The target is the pyridoxal phosphate homeostasis protein from Agaricomycetes.

Target sequence: MTILAQTTTPTIIPGPNKERETELQLSLKDVRQRILRSQTSSTGKNQPLPQLVAVSKYKPAEDIAGCYNAGQRDFGENYVQELAEKAKKLPPDIRWHFIGTLQSNKAKILAAIPNLYCLQTLSSIRCATMLSTNRPEELPLLNVMLQVNTSGEDSKSGLSPLVASAPPATQHAELHKLASHVVSNCPRLNLIGLMTIGSIAESSKDDEGNDDFERLKETRDVLERLLVAEFGRGEEGVQWGSGGKLLLSMGMSSDFEVAIRAGSDIVRVGTGIFGSRPTKA

Starting binder: SLSPLEDAQRLYRAWKRWVGSSPDDLEAWRVFLAFVRELKREFPGSFSRELEEVERKVRELEAA

Predicted structure:
């Protein structure tokens, strides 16, 4: 719970021109309806609705305000300085997600942003340590997700996935070491899940199923077992996940409906909301 | 552990430090002013001095 969730009332702030704001809000509505349909058609309807992160990189603060005026509160950014500047110009009840590659020399700046809600792309012990050290005690814990490279593409960041069939060697891999480090050595961070971007080839398929999403789910299941064995399910005051469960952030503009059917908890949609880039005047 | 007011006071100090790193950024100070006004509305017996201080800062920047 945050103070902003208790104190905020619906607010309208200056957005882009009227035509652009209408376009953004219609696209946002369309994406929200597709999220709802994908969950209700494919599940037993006993899971929470997936969270939408509106990916606003390269877009002006006014476009974000247009989506905010329609109730959107979760926004994703790829670059630390761009996020920091937008956070200063936009309402404090926005929940910022950092979804780009974090260089360790930028961790201090990122950790200081009061309404940074989640770093989804954590992939190194050094960054984890620097984020925890530099997250002010006045702020909420910073949620983190570990980035997994499920496709093997050199252009994608993230740590190697875990495989159930090869537990000893795989389960001493960098991903497990990082997760254990966050839980035991990073008191200002809260490990909440795993993230993947996935491959271009899998995202372009119009078939059911996605191998990247299935690899992330297997990795989540293996990691949960390891963390339960090491730390329990949070019964002793050691915080990780929720009841021994980790969230999945997977699915983007071209494949978020497939990702939801595969069990994604968070989807990250940019072009489906904001259009092709860039639109900054 | 902390009361809602104590949480709000800690959040105010963190936001002030954050915005204070940009002392000449009128847009950032206006956003912060809006935030402090919401805190004052939620906790009417608190944040009066803080609100006056931030209002003064915004007026100074508007005059510059």
């Amino acid at each position: 719970m945050t103070i902003l969730a208790q104190t905020t009332t619906p607010t309208i702030i200056p957005g882009p021109n009227k035509e652009r704001e209408t376009e953004l809000q219609l696209s946002l509505k369309d994406v929200r309806q597709r999220i709802l349909r994908s969950q209700t058609s494919s599940t037993g309807k006993n899971q929470p609705l997936p969270q939408l992160v509106a990916v606003s990189k390269y877009k002006p603060a006014e476009d974000i305000a247009g989506c905010y005026n329609a109730g959107q509160r979760d926004f994703g950014e790829n670059y630390v300085q761009e996020l920091a500047e937008k956070a200063k110009k936009l309402p404090p009840d926005i929940r910022w997600h950092f979804i780009g590659t974090l260089q360790s020399n930028k961790a201090k700046i990122l950790a200081a942003i009061p309404n940074l809600y989640c770093l989804q792309t954590l992939s190194s012990i050094r960054c984890a340590t620097m984020l925890s050290t530099n997250r002010p005690e006045e702020l909420p814990l910073l949620n983190v997700m570990l980035q997994v490279n499920t496709s093997g593409e050199d252009s994608k960041s993230g740590l190697s996935p875990l495989v159930a069939s090869a537990p000893p060697a795989t389960q001493h891999a960098e991903l497990h070491k990082l997760a254990s480090h966050v839980v035991s050595n990073c008191p200002r961070l809260n490990l909440i899940g795993l993230m993947t971007i996935g491959s271009i080839a899998e995202s372009s398929k119009d078939d059911e199923g996605n191998d990247d999403f299935e690899r992330l789910k297997e990795t989540r299941d293996v990691l949960e077992r390891l963390l339960v064995a090491e730390f329990g399910r949070g019964e002793e005051g050691v915080q990780w996940g929720s009841g021994g469960k980790l969230l999945l952030s997977m699915g983007m503009s071209s494949d978020f409906e497939v990702a939801i059917r595969a069990g994604s908890d968070i989807v990250r949609v940019g072009t489906g909301i904001f259009g092709s880039r860039p639109t900054k005047a | 552990s902390l009361s809602p007011l104590e949480d709000a006071q800690r959040l105010y100090r963190a936001w002030k430090r954050w915005v204070g790193s940009s002392p000449d950024d009128l847009e950032a100070w206006r956003v912060f002013l809006a935030f402090v006004r919401e805190l004052k509305r939620e906790f009417p017996g608190s944040f009066s001095r803080e609100l006056e201080e931030v209002e003064r800062k915004v007026r100074e920047l508007e005059a510059a």

Every structure here, and every verdict on binding, is computed by a model that scores the interface; nothing has been measured at the bench.

Here's what p.Leu11Tyr/p.Asp24Ser does to this binder: it raises predicted affinity, and by a wide margin. Position 11 is on the binder's first helix, where leucine only grazes the target's Ile3. Tyrosine packs against the target's Met1, Leu4, Pro114 and Leu139. Position 24, in a loop, has no steady contact before or after. The gain comes even though the binder's Trp18 lets go of Ala84 and its Glu27 loses a salt bridge with Lys89. A likely reason is that the larger, aromatic side chain covers more of a greasy patch, though the pair is never separated. Both substitutions enter the working design.

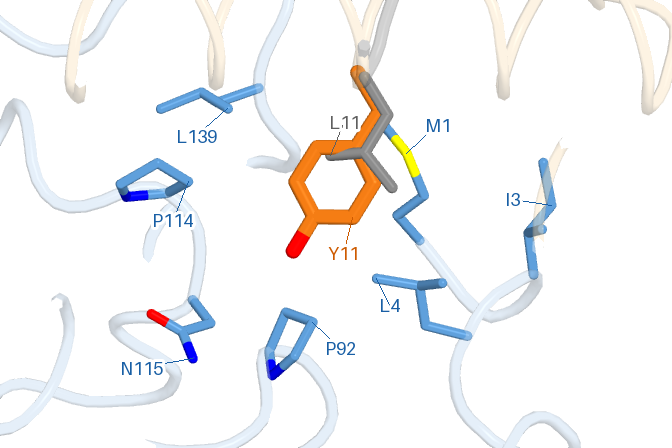
Close-up of p.Leu11Tyr, with the old side chain in gray, the new one in orange, and target residues Met1, Ile3, Leu4, Pro92, Pro114, Asn115 and Leu139 in blue. These views use one predicted model apiece and draw its polar contacts as dashes; the text follows the consensus of the predictions, so the two can differ.

For binding to the target, p.Glu42Arg is predicted to be beneficial, a plain step up from the working design. Residue 42 is on the binder's second helix. Glutamate makes only slight contact with the target's Ile3; arginine packs on it. Nearby, the binder's Asp7 now hydrogen-bonds through its side chain to the backbone of Ile3, while Ala8 and Tyr11 pack on that same residue. Arginine's longer side chain probably reaches Ile3 better. This substitution is tested alone, so the credit is its own, and it's carried forward.

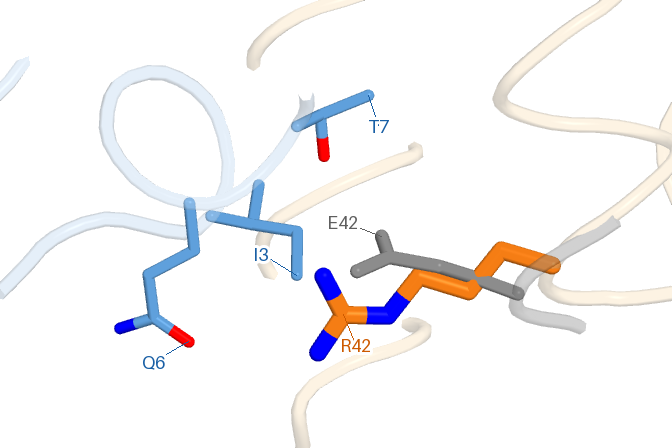
Close-up of p.Glu42Arg, with target residues Ile3, Gln6 and Thr7.

p.Ala14Glu/p.Arg17Met, within the binding region of the binder, is predicted to disfavor binding to the target, and strongly. Both residues are on the first helix. In the working design, Ala14 packs on the target's Leu139, and Arg17 forms a salt bridge with its Glu138. With the pair changed, the model can't settle on a reliable placement, so there are no new contacts to read. Still, methionine has no charge to offer Glu138, and glutamate brings a negative charge towards a greasy leucine and an acidic neighbor. Either could plausibly hurt. The working design stands.

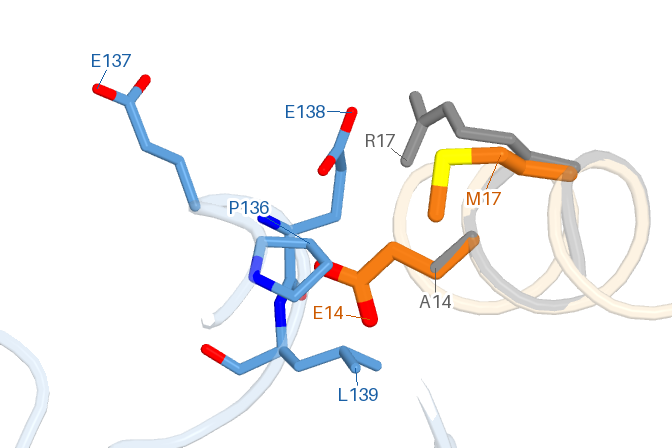
Close-up of p.Ala14Glu/p.Arg17Met, the variant laid onto the earlier design's pose, with target residues Pro136, Glu137, Glu138 and Leu139.

Take the target bound by the p.Ala34Val/p.Glu38Lys variant: it's predicted to associate less readily than the working design, a plain loss. Both positions are on the second helix. Residue 34 goes from light touches on the target's Thr9 and Ile12 to packing on Pro92. Residue 38 trades packing on Pro10 for a salt bridge with Asp93, and the binder's Arg30 picks up Ile12. That sounds like progress, but Asp7 and Ala8 both lose their contacts with Ile3. Perhaps the new contacts don't pay for the lost ones. Neither substitution is kept.

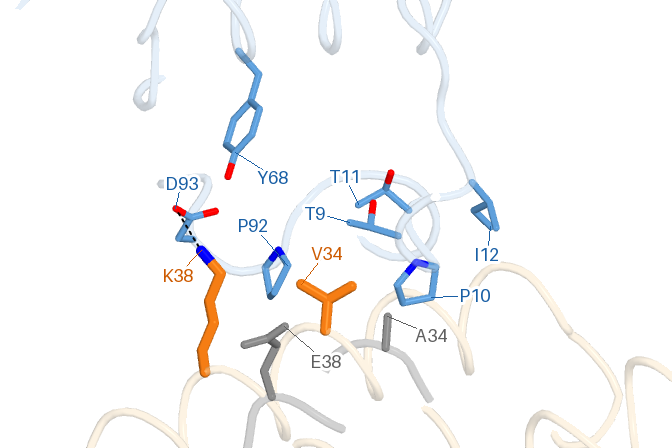
Close-up of p.Ala34Val/p.Glu38Lys, with target residues Thr9, Pro10, Thr11, Ile12, Tyr68, Pro92 and Asp93.

Here's what p.Asp7Val/p.Leu61Ile does to this binder: it lowers predicted affinity, by a lot. Asp7, on the first helix, packs on the target's Ile3 and hydrogen-bonds to its backbone. Leu61, on the third helix, has no steady contact with the target. The variant gets no dependable pose, so what replaces those contacts is unknown. Valine's side chain can't form that hydrogen bond, which may be part of the trouble, but the two changes come together and the blame can't be assigned. We stay with the working design.

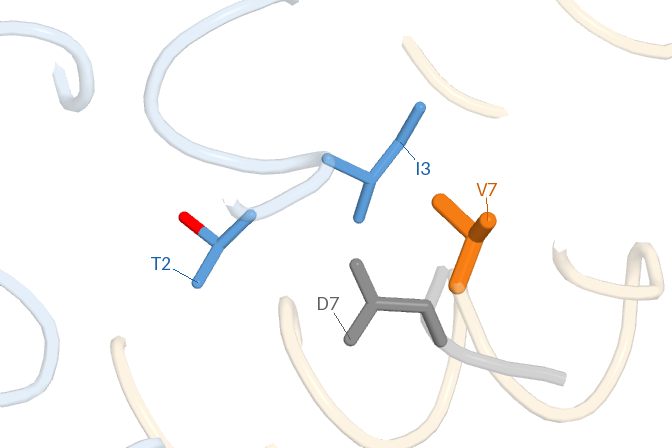
Close-up of p.Asp7Val, the variant laid onto the earlier design's pose, with target residues Thr2 and Ile3.

For binding to the target, p.Arg13Asn/p.Glu38Lys is predicted to be harmful, and the drop is large. Arg13, on the first helix, merely brushes the target's Glu138; asparagine has no steady contact at all. On the second helix, residue 38 swaps its packing on Pro10 for faint contact with Thr8 and Thr9. Around Ile3, the Asp7 hydrogen bond goes, as does the packing from Ala8 and Tyr11, although Tyr11 gains Met1. Removing arginine's positive charge near an acidic residue may contribute, but this candidate can't say how much. It's set aside.

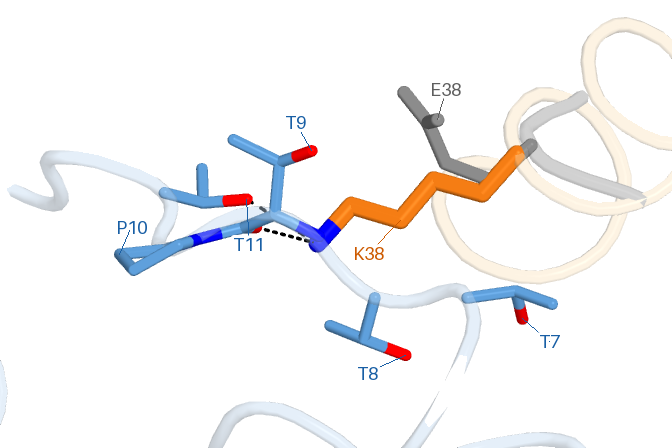
Close-up of p.Glu38Lys from this double variant, with target residues Thr7, Thr8, Thr9, Pro10 and Thr11.

p.Ala28Ile, within the binding region of the binder, is predicted to disfavor binding to the target, again strongly. This one is a single change on the second helix. Residue 28 packs on the target's Lys88 both before and after, so the local contact survives. What disappears is elsewhere: Asp7 and Ala8 no longer engage Ile3. One inference is that isoleucine's extra bulk against Lys88 disturbs how the binder sits. Alanine stays at 28.

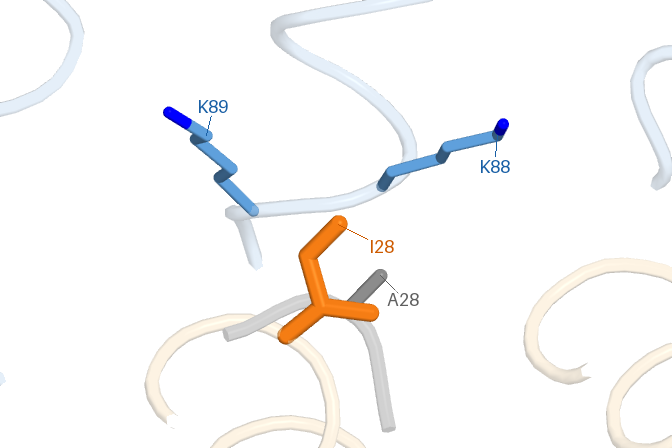
Close-up of p.Ala28Ile, with target residues Lys88 and Lys89.

Take the target bound by the p.Leu39Ser variant: it's predicted to associate about as readily as the working design. Residue 39, on the second helix, has no steady contact with the target as leucine or as serine. Yet the pose shifts. Tyr11 gains a side-chain hydrogen bond to the backbone of Pro114, Ala14 packs on Glu138, and Ala34 packs on Pro92, while Asp7 and Ala8 lose Ile3. Gains and losses may simply balance. With no clear improvement, leucine remains.

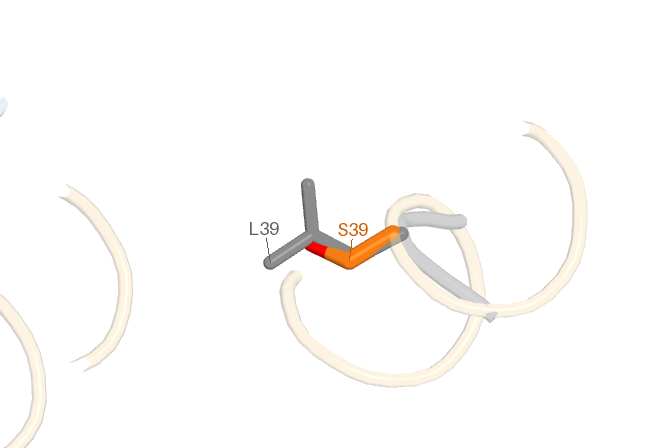
Close-up of p.Leu39Ser, the old binder laid onto the new pose, with no target residue close enough to be drawn.

Here's what p.Glu38Lys does to this binder when it's made alone: it lowers predicted affinity, and heavily. The side chain moves from packing on the target's Pro10 to packing on Thr7, Thr8 and Thr9, which hardly looks poorer. Around Ile3, though, the Asp7 hydrogen bond and the packing from Ala8 and Arg42 are lost. The contacts don't fully explain so large a drop. What we do learn is that this substitution is enough to do damage in this background, without a partner. The working design is unchanged.

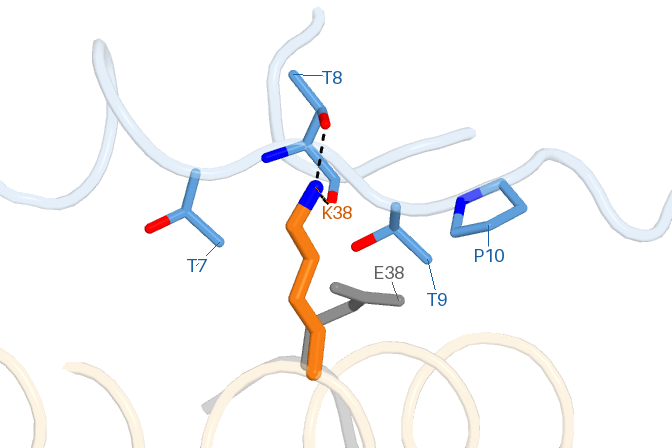
Close-up of p.Glu38Lys, with target residues Thr7, Thr8, Thr9 and Pro10.

For binding to the target, p.Ala28Asp/p.Arg42Gly is predicted to be harmful, by a wide margin. Both sites are on the second helix. Aspartate at 28 still packs on the target's Lys88, but glycine at 42 gives up the packing on Ile3 for slight contact with Gln6 and Thr7. Trp18 gains Ala84, while Asp7 loses its hydrogen bond, Tyr11 loses Leu4 and Val31 loses Ile12. Glycine has no side chain to replace arginine's reach, a reasonable suspect, though the two changes aren't separated. Neither goes forward.

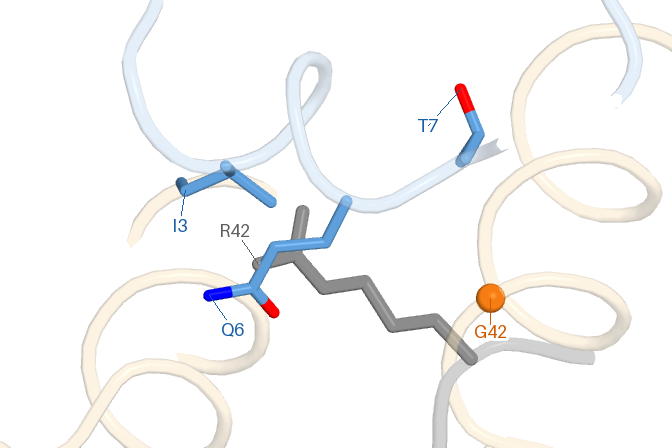
Close-up of p.Arg42Gly, with target residues Ile3, Gln6 and Thr7.

p.Tyr11Leu/p.Asp25Asn, within the binding region of the binder, is predicted to disfavor binding to the target, with a large loss. Tyr11 packs on the target's Thr2, Ile3, Leu4, Leu139 and Pro140; Asp25, in the loop, sits lightly against Lys88. The model finds no trustworthy pose for the variant. Leucine is greasy but smaller than tyrosine and not aromatic, so it may cover this patch less well. The loss of aspartate's charge near Lys88 could matter too. Tyrosine and aspartate both stay.

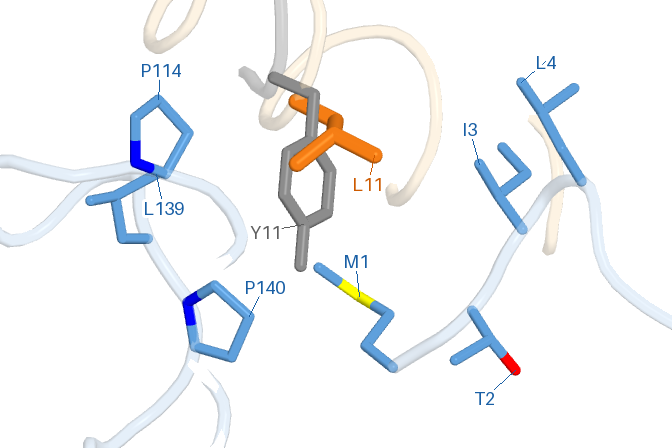
Close-up of p.Tyr11Leu, with target residues Met1, Thr2, Ile3, Leu4, Pro114, Leu139 and Pro140.

Take the target bound by the p.Ser22Asp/p.Phe35Leu variant: it's predicted to associate more readily than the working design, a plain gain. In the loop, Ser22 gives up its hydrogen bond to the target's Lys88, and aspartate makes no steady contact. On the second helix, leucine at 35 keeps the packing on Leu4 and Pro92 but drops Thr7. Elsewhere, Ala28 forms a backbone-to-backbone hydrogen bond with Lys88, Ala34 packs on Pro92 and Glu38 on Leu4, while Asp7 and Ala8 lose Ile3. Perhaps the smaller, still greasy leucine allows a closer fit, but the pair shares the credit. Both are carried forward.

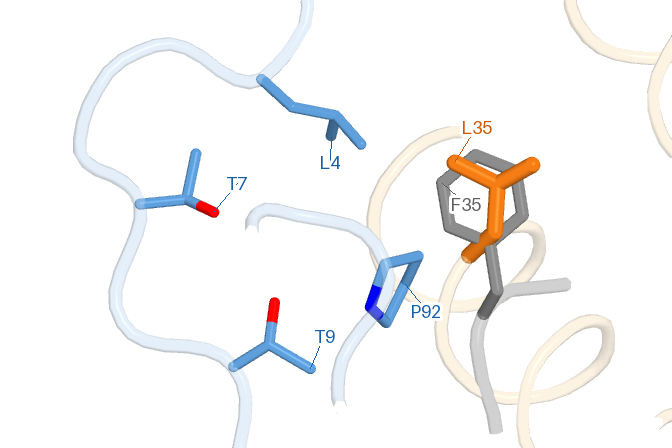
Close-up of p.Phe35Leu, with target residues Leu4, Thr7, Thr9 and Pro92.

Here's what p.Arg10Gln/p.Glu38Lys does to this binder: it leaves predicted affinity essentially unchanged. On the first helix, glutamine still packs on the target's Glu138 but loses arginine's hydrogen bond to the backbone of Glu137. On the second, Lys38 keeps Leu4, gives up Thr7, and gains packing and a salt bridge with Asp93. That opposite-charge pairing may offset what is lost at position 10. The working design keeps its arginine and glutamate.

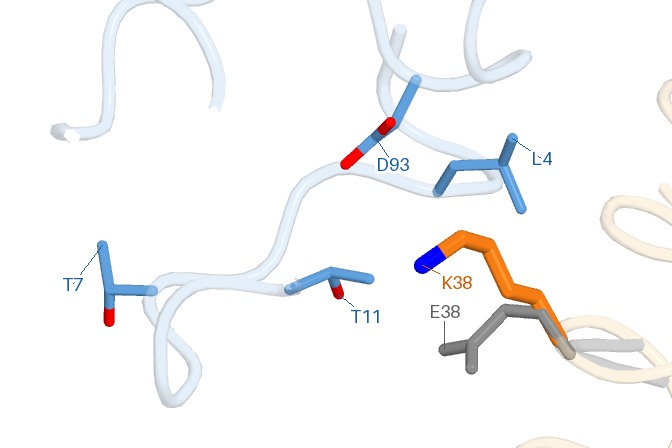
Close-up of p.Glu38Lys from this double variant, with target residues Leu4, Thr7, Thr11 and Asp93.

For binding to the target, p.Tyr11Val/p.Arg17Glu is predicted to be harmful, and severely so. Both are on the first helix. Tyr11's packing on the target's Ile3, Leu4, Pro114, Leu139 and Pro140 shrinks to a light touch on Glu138. Arg17's salt bridge with Glu138 vanishes, and glutamate finds no steady partner. Ala34 also loses Pro92, and Glu38 loses Leu4. Valine is much smaller than tyrosine, and glutamate has the wrong charge for Glu138; either or both may be responsible. The variant is dropped.

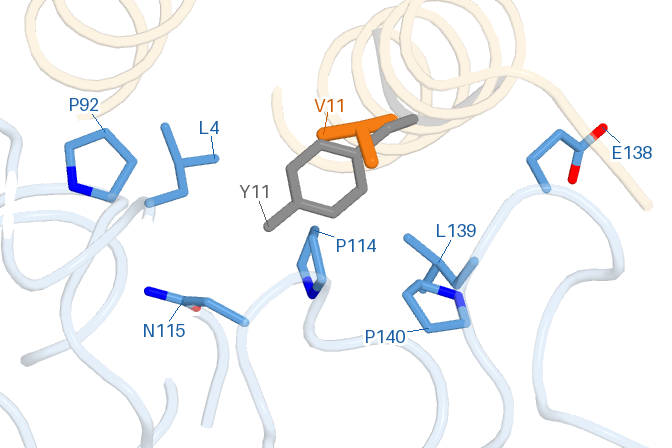
Close-up of p.Tyr11Val, with target residues Leu4, Pro92, Pro114, Asn115, Glu138, Leu139 and Pro140.

p.Tyr11Thr/p.Arg42Ala, within the binding region of the binder, is predicted to disfavor binding to the target, also strongly. Neither new side chain has a steady contact. Gone are Tyr11's broad packing and Arg42's hydrogen bond to the backbone of Ile3. Ala34 loses Pro92, and the binder's Arg10 ends up near the target's Arg188, a like-charge neighbor. Both replacements are small, which probably leaves the patch exposed. The working design holds.

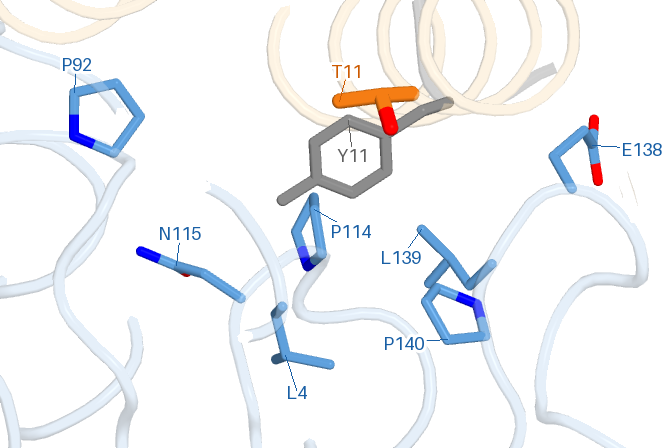
Close-up of p.Tyr11Thr, with target residues Leu4, Pro92, Pro114, Asn115, Glu138, Leu139 and Pro140.

So the best design overall is the one carrying p.Leu11Tyr, p.Ser22Asp, p.Asp24Ser, p.Phe35Leu and p.Glu42Arg, predicted to bind far better than the starting binder.

Final binder: SLSPLEDAQRYYRAWKRWVGSDPSDLEAWRVFLALVRELKRRFPGSFSRELEEVERKVRELEAA

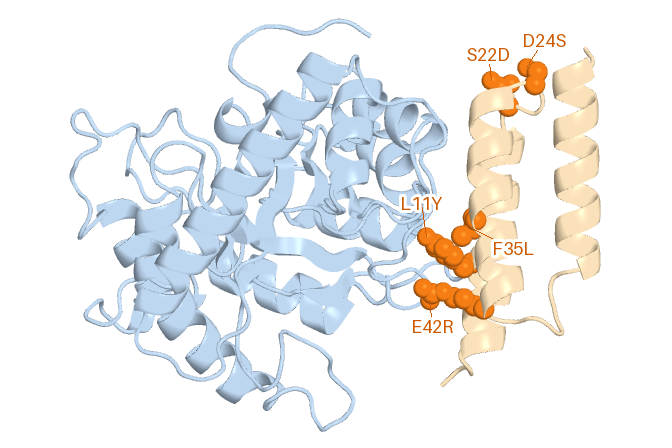
The whole final complex, target in pale blue and binder in pale orange, with the side chains that differ from the start shown as orange spheres.

What does this target want from a binder? The predictions favor a large aromatic side chain at position 11, lying over Ile3, Leu4, Pro114, Leu139 and Pro140. Leucine, valine and threonine all fare far worse there, though always alongside a second change. Trp15 and Trp18 extend that packing across Pro114 and its neighbors, but neither is tested.

Next to the greasy patch is an acidic edge. Arginine at 17 pairs with Glu138, and both candidates that remove it lose heavily, again with partners. Arginine at 10 also sits here, but glutamine may be tolerated.

On the second helix, the predictions favor arginine at 42, reaching Ile3; its gain over glutamate is shown in isolation. They favor a small residue at 28, against Lys88, where isoleucine alone is costly. At 35, leucine serves well against Leu4 and Pro92. Position 38 depends on context: lysine is harmful in the earlier background, yet roughly neutral in the later one when paired with the change at 10. Asp7 is less certain, since the best design does without its Ile3 contact.

What to avoid, then, is shrinking the side chain at 11, losing the positive charge facing Glu138, or adding bulk at 28.